# Fitting a Helical Minibinder to a Mesorhizobium DUF2188 Protein

The site on this DUF2188 domain-containing protein from Mesorhizobium posed a problem of mixed chemistry. Aromatic side chains on its strands lay beside small aliphatic ones on a helix, with hydroxyl and charged groups among and around them. A partner had to cover the nonpolar surface while accommodating polar groups that would otherwise bond to water.

Target sequence: MGHVRYFISKTGDQWLVRFDGKDYPYSAYTEAVRAAVKAASSVSATGYGAEVLVQGVDGKWRTEWPID

Starting minibinder, 86 residues: MSKEVKKLIKKIKKEIKKLEAAEDPFVQARHIKKAFKLTDDLLAVLKREGPSEENYKGAIFAVHALLYLYMAKNEVDRKIEALANQ

The two are predicted to dock like this:
């Protein structure tokens, strides 16, 4: 099974969660992270791998979930 | 996809269509709540049946549903809050 990744980045005034080639816009960082982490944790509980990544202002991607 | 997974996907899509057709935010909130419950049922079935190539698309659908419903819930909650502040 493939490892499923969720990519969170800011575009204009919106925070986007990219999943499976589709963008889901949220108006706040906390809304985007909550949605992505809930989706990732829920699908991980069913036995599929998941990882949430957030792009920093420096352009680098950092793991937001799961946390060590 | 298993029959149970397909059945739940169909039900979730139906609730989302009703959500999208509604204009009253309290009606929208009701359909969002129903769609979240059905998506939880789908996740429970996927967990019970385990990961498989057959059900992989069902898991992908569950993620799309969750991301969409959180987006929709945030929008509907803002509409309801705006009405409460009038």
């Amino acid at each position: 099974m493939g490892h499923v990744r969720y990519f969170i980045s800011k575009t204009g005034d919106q925070w986007l969660v990219r999943f499976d080639g589709k963008d889901y816009p949220y108006s706040a960082y906390t809304e985007a992270v909550r949605a992505a982490v809930k989706a990732a944790s829920s699908v991980s509980a069913t036995g599929y791998g998941a990882e949430v990544l957030v792009q920093g202002v420096d352009g680098k991607w950092r793991t937001e979930w799961p946390i060590d | 996809m298993s029959k149970e997974v397909k059945k739940l996907i169909k039900k979730i899509k139906k609730e989302i269509k009703k959500l999208e057709a509604a204009e009253d935010p309290f009606v929208q909130a009701r359909h969002i709540k129903k769609a979240f419950k059905l998506t939880d049922d789908l996740l429970a079935v996927l967990k019970r049946e385990g990961p498989s190539e057959e059900n992989y698309k069902g898991a992908i659908f569950a993620v799309h549903a969750l991301l969409y419903l959180y987006m929709a819930k945030n929008e509907v909650d803002r509409k309801i809050e705006a009405l409460a502040n009038q």

All structures here were computed, and every binding outcome was a prediction rather than a measurement.

In the starting model, the binder's third helix lay across the target's strands and helix, while its second helix met target Ser42 and Thr46. Each mutant was compared with its parent, the best design up to that point. All mutations were in the binder.

## Leu46→Gln/Val63→Leu/His64→Leu

Against the target, this triple mutant was predicted to perform far worse than the parent. In the parent, Leu46 touched target Thr46, Val63 nestled among target Tyr6, Phe19 and Val43, and His64 hydrogen-bonded to target Asp20 and Tyr24. The mutant could not be placed reliably, so crowding and lost hydrogen bonds were only possible causes, and no single mutation could be blamed.

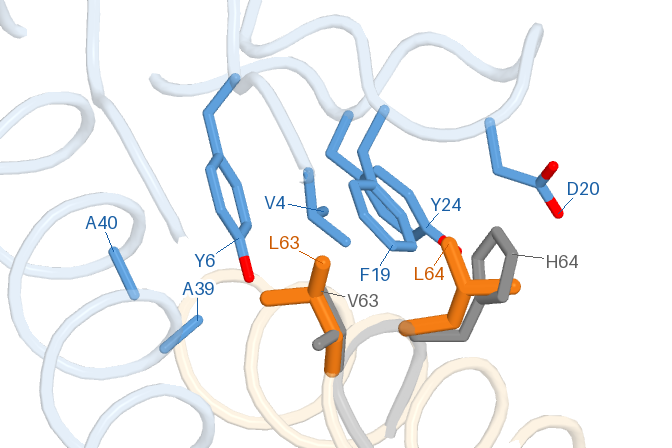
Val63→Leu and His64→Leu are overlaid on the parent's pose near target Tyr6, Phe19, Asp20 and Tyr24, with old side chains gray, new ones orange and target residues blue. Each close-up shows one of several predicted models, with close polar atoms joined by dashes; the text counts only contacts that most of the models share.

## Leu43→Phe/Ala65→Val/Glu81→Ala

Introduced together, these mutations improved the predicted affinity, and all three were carried forward. On the second helix, Phe43 kept leucine's contacts with target Ser42 and Thr46 and also reached Val43, while binder Leu66 gained contact with target Lys38. Binder positions 65 and 81 had no lasting contact with the target before or after. The broader ring may have helped, but its contribution was not isolated.

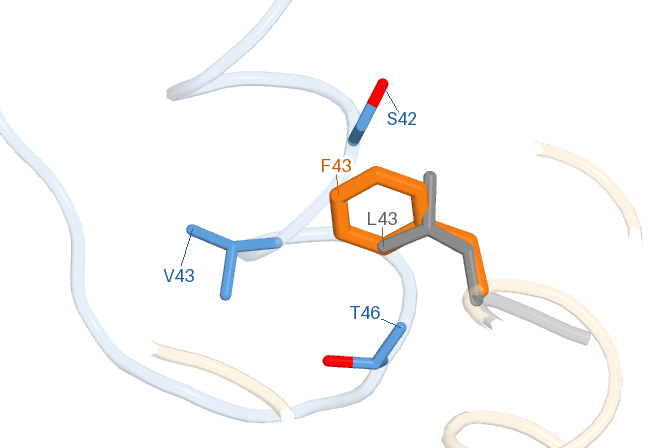
Leu43→Phe is shown beside target Ser42, Val43 and Thr46.

## Met71→Ala

Taking on Met71→Ala left predicted binding about the same. On the third helix, methionine had covered target Pro25 and Tyr26, whereas alanine reached only Tyr26. Binder Phe43 also lost touch with target Thr46. The long side chain apparently contributed little, and the parent was retained.

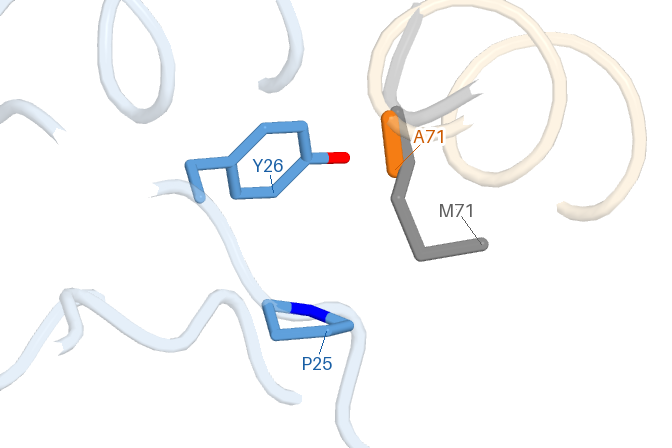
Met71→Ala is shown with target Pro25 and Tyr26.

## Glu53→Ile

After Glu53→Ile, the complex was expected to form about as readily as before. The glutamate, early in the third helix, had only grazed the target's Met1, and isoleucine found no consistent partner. This position seemed too peripheral for its charge to matter.

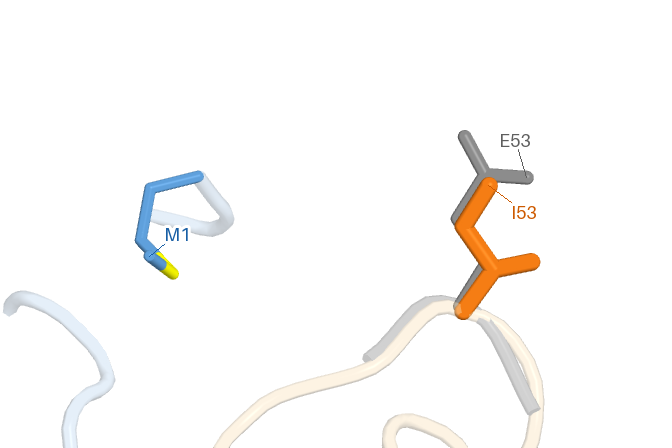
Glu53→Ile appears near the target's Met1.

## Tyr56→Phe/Val63→Trp/Leu67→Gln

With these mutations, the modelled binder held the target far less firmly. Leu67 had sat among target Tyr6, Val17, Phe19, Tyr24, Ala35 and Ala39. Glutamine packed against only the two tyrosines, although it added hydrogen bonds to target Tyr26 and the Ala35 backbone.

Trp63 lost target Tyr6 and extended to Val4 and Tyr48, while Phe56 exchanged target Val4 for Gly2. Burying an amide in a largely nonpolar pocket was a plausible cost, but the bulky tryptophan could also have contributed.

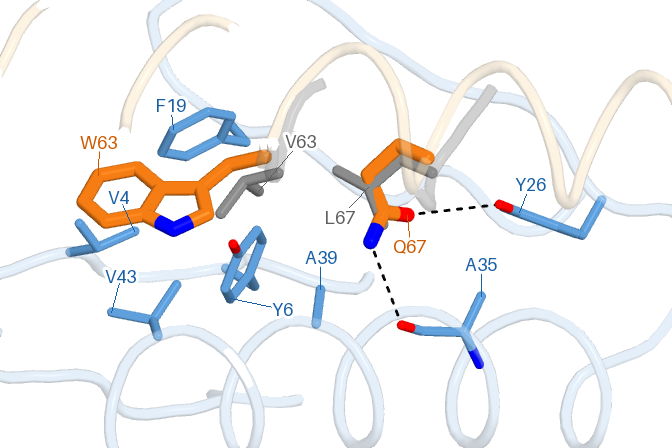
Leu67→Gln and Val63→Trp are shown among target residues including Tyr6, Phe19, Tyr26 and Ala35.

## His64→Asn/Asn74→Asp/Arg78→Lys

Predicted binding held steady in this mutant. Asn64 preserved the hydrogen bonds to target Asp20 and Tyr24. Further along the third helix, Asp74 and Lys78 both bonded to target Ser27, but the salt bridge to target Glu31 disappeared and Asp74 brought a like charge close to it. The pairing with Glu31 was perhaps worth little, or the new bonds compensated.

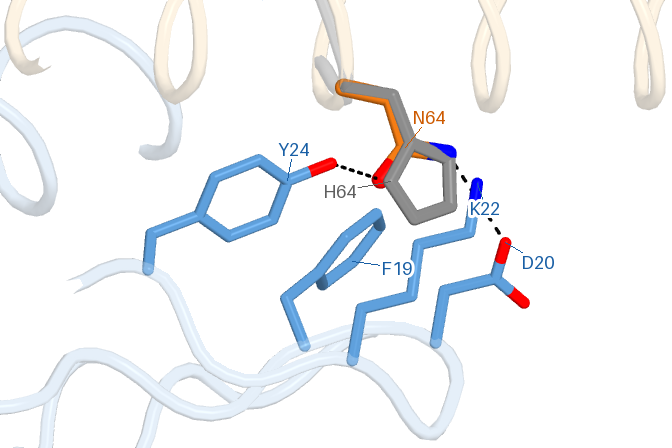
His64→Asn is shown with target Phe19, Asp20, Lys22 and Tyr24.

## Met71→Tyr

The Met71→Tyr mutant performed on par with the parent in the predictions. Its ring rested on target Pro25 and Tyr26, as methionine had. Together with the alanine result, this suggested a position largely indifferent to side-chain size.

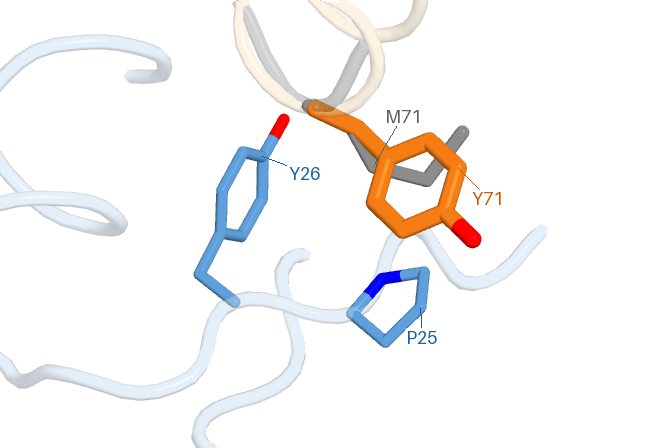
Met71→Tyr appears alongside target Pro25 and Tyr26.

## Met1→Leu

Introduced at the binder's amino terminus, Met1→Leu improved the computed affinity and became part of the parent. Neither side chain made a persistent contact with the target. Elsewhere, binder Tyr56 gained a backbone hydrogen bond to target Tyr48, and binder Pro51 lost contact with target Gly47. These indirect shifts did not clearly explain the gain.

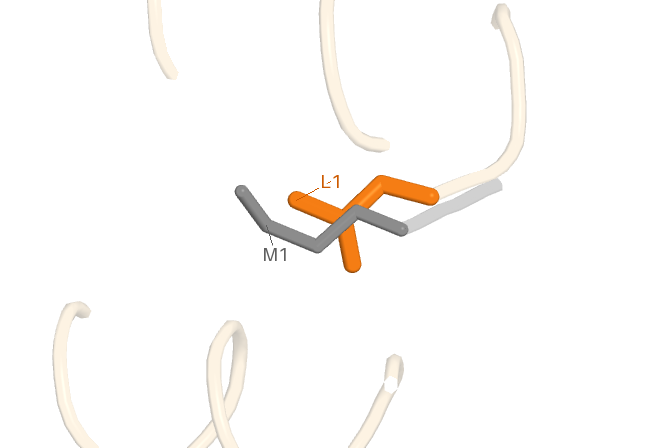
The binder's Met1→Leu is shown with no target residue near enough to draw.

## Phe43→Asn

The result of Phe43→Asn was a large loss of predicted binding. Asparagine hydrogen-bonded to target Ser42 and still touched Thr46, but gave up the ring's packing against Ser42 and Val43. Binder Leu66 also lost target Lys38, although binder Pro51 regained target Gly47. A hydrogen bond that water could equally supply was probably poor compensation for nonpolar coverage, and phenylalanine stayed.

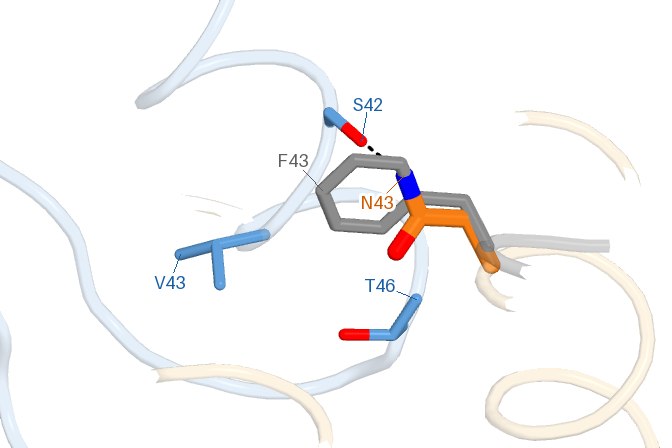
Phe43→Asn is shown against target Ser42, Val43 and Thr46.

## Lys47→Met

With Lys47→Met, the complex was predicted to form as readily as the parent's. Both side chains lay against target Ala45 and Thr46, suggesting that this second-helix lysine acted through its hydrocarbon stem more than its charge.

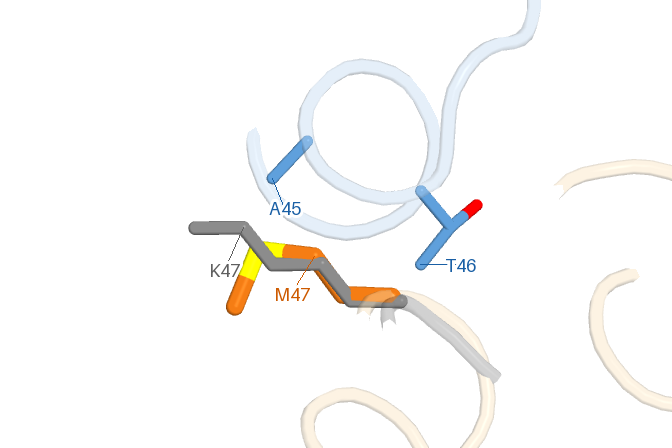
Lys47→Met appears beside target Ala45 and Thr46.

## Val63→Ser

With Val63→Ser, the binder was predicted to hold the target more firmly, and this mutant became the parent. Valine had packed against target Tyr6, Phe19, Ala39 and Val43. Serine kept the Phe19 contact and formed a hydrogen bond to Tyr6, while binder Tyr56 gained one to the backbone of target His3. Satisfying the tyrosine hydroxyl within an otherwise nonpolar patch may have outweighed the lost packing, and the smaller residue may also have let the helix settle better.

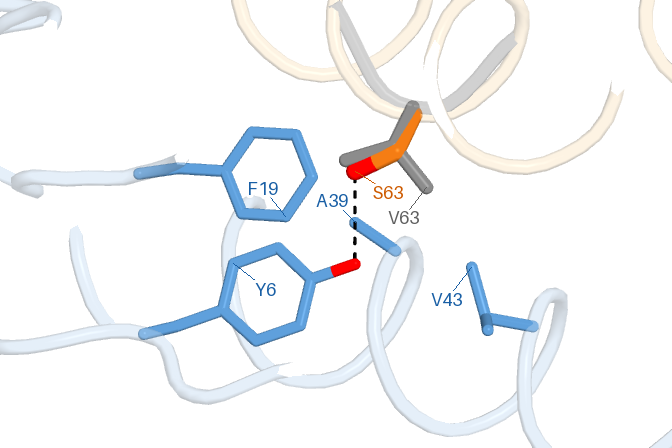
Val63→Ser is shown among target Tyr6, Phe19, Ala39 and Val43.

## Asp40→Asn

Computed binding was essentially unchanged by Asp40→Asn. Acid and amide alike only brushed target Lys38 from the second helix, so removing the charge apparently broke no useful ion pair.

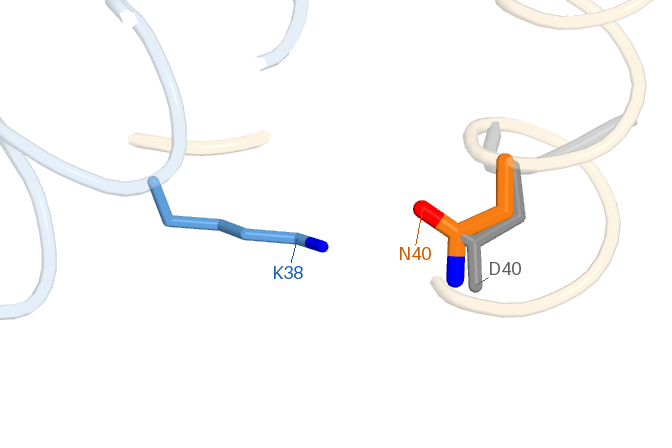
Asp40→Asn is shown near target Lys38.

## Phe43→Leu/Leu46→Ile/Tyr56→Leu

This mutant was predicted to perform about as well as the parent. Leu43 lost target Val43, Ile46 kept target Thr46, and Leu56 retained target Tyr48 while releasing Gly2, His3 and Val4. Among other shifts, binder Ala59 picked up target Val43, which may have offset some losses. At least in this combination, position 43 accepted a nonpolar residue without a ring.

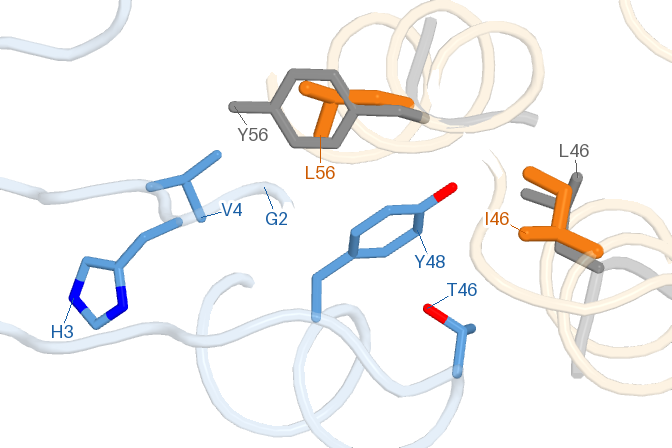
Tyr56→Leu and Leu46→Ile are shown with target Gly2, His3, Val4, Thr46 and Tyr48.

## Tyr56→Phe

Introduced alone, Tyr56→Phe conserved the predicted affinity. The hydrogen bond to the target's His3 backbone vanished with the hydroxyl, but the ring contacted target Gly2, His3, Val4 and Tyr48, and the backbone bond to Tyr48 survived. The hydroxyl thus appeared dispensable.

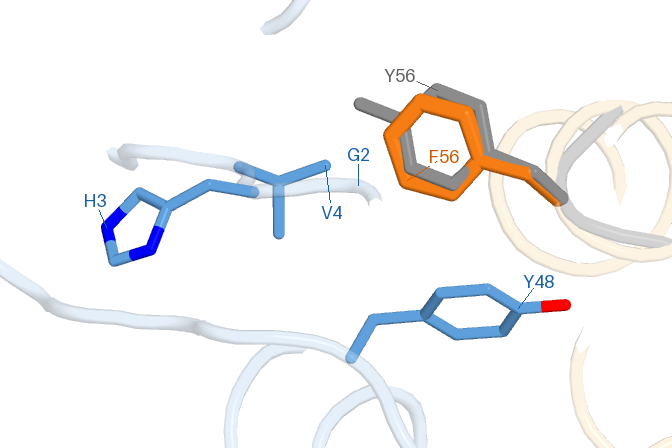
Tyr56→Phe appears with target Gly2, His3, Val4 and Tyr48.

## Asn74→Tyr

Taking on Asn74→Tyr brought no appreciable change in modelled binding. Tyrosine lay against target Ser27 and Glu31 and hydrogen-bonded to Ser27, whereas asparagine had bonded to Glu31. Binder Arg78 meanwhile lost its own bond to Ser27, in what looked like an even exchange of partners.

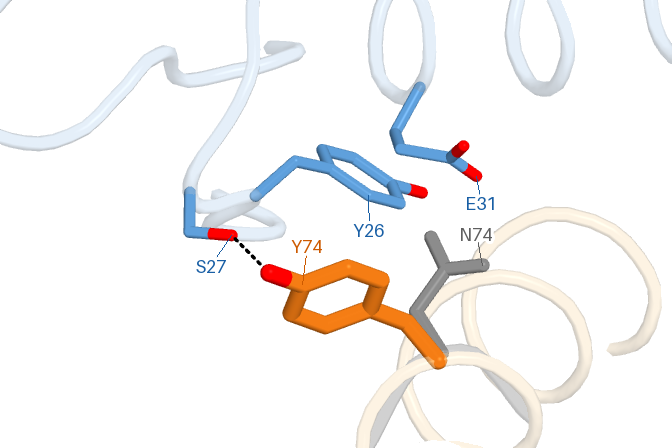
Asn74→Tyr is shown beside target Tyr26, Ser27 and Glu31.

## His64→Leu

After His64→Leu, the complex was expected to form about as readily as before. Leucine gave up the hydrogen bonds to target Asp20 and Tyr24 but still covered Phe19 and Tyr24, and binder Ile60 came into contact with target Asp20. Those bonds may have barely repaid the cost of displacing water. The result shifted suspicion for the first mutant's decline toward its other mutations, although the parents differed.

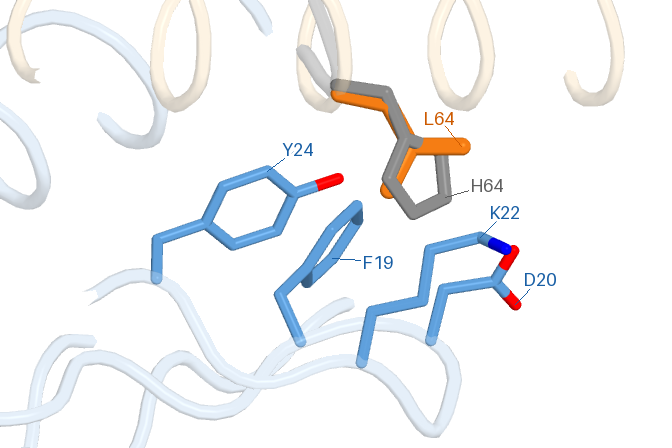
His64→Leu is shown with target Phe19, Asp20, Lys22 and Tyr24.

## Tyr56→Leu

With Tyr56→Leu alone, the modelled binder held the target about as firmly as the parent did. Leucine lost target Gly2, His3 and Val4 but kept both the packing and the backbone hydrogen bond with Tyr48. Tyrosine, phenylalanine and leucine all shared that interaction, which appeared sufficient here.

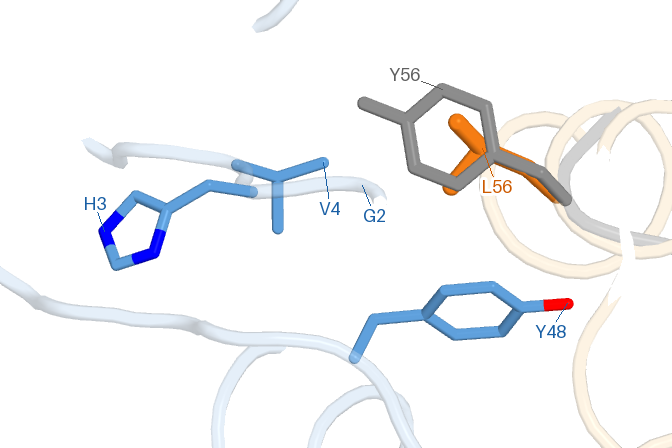
Tyr56→Leu appears near target Gly2, His3, Val4 and Tyr48.

## What the target asked of a binder

The best design carried Met1→Leu/Leu43→Phe/Val63→Ser/Ala65→Val/Glu81→Ala. Its interface was modelled with confidence, and its predicted binding was far better than that of the starting design.

Final sequence: LSKEVKKLIKKIKKEIKKLEAAEDPFVQARHIKKAFKLTDDLFAVLKREGPSEENYKGAIFASHVLLYLYMAKNEVDRKIAALANQ

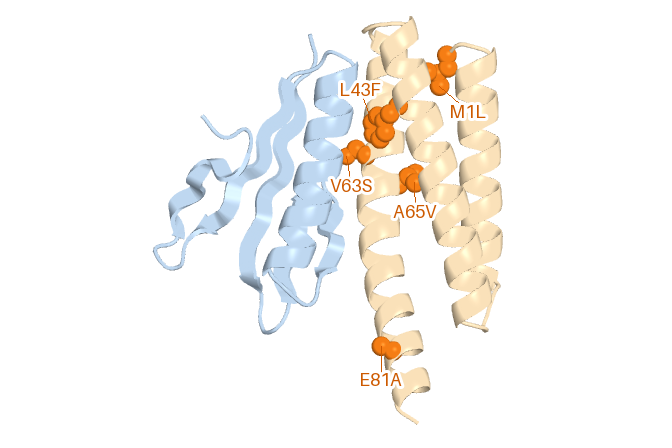
The final complex is shown with the target pale blue, the binder pale orange and side chains that differ from the start as orange spheres.

The predictions favored a helix that covered the target's aromatic patch while supplying a well-placed hydroxyl. At binder position 63, a small serine bonded to target Tyr6 was preferred to valine. One turn away, binder Leu67 filled the pocket between the target's strands and helix and appeared to be the nonpolar anchor, although it was never mutated alone. Binder position 43 called for a hydrophobic side chain over target Ser42 and Thr46, and position 56 accepted an aromatic ring or leucine against target Tyr48.

Binder positions 40, 47, 53, 64, 71, 74 and 78 tolerated the substitutions tried, without predicted gain. The clearest thing to avoid was a small polar amide at 43. Bulkier residues at 63 and glutamine at 46 or 67 were also suspect, though only from combined mutants. New hydrogen bonds did not rescue mutants that gave up nonpolar packing at 43 or 67, so the predictions favored keeping both positions hydrophobic.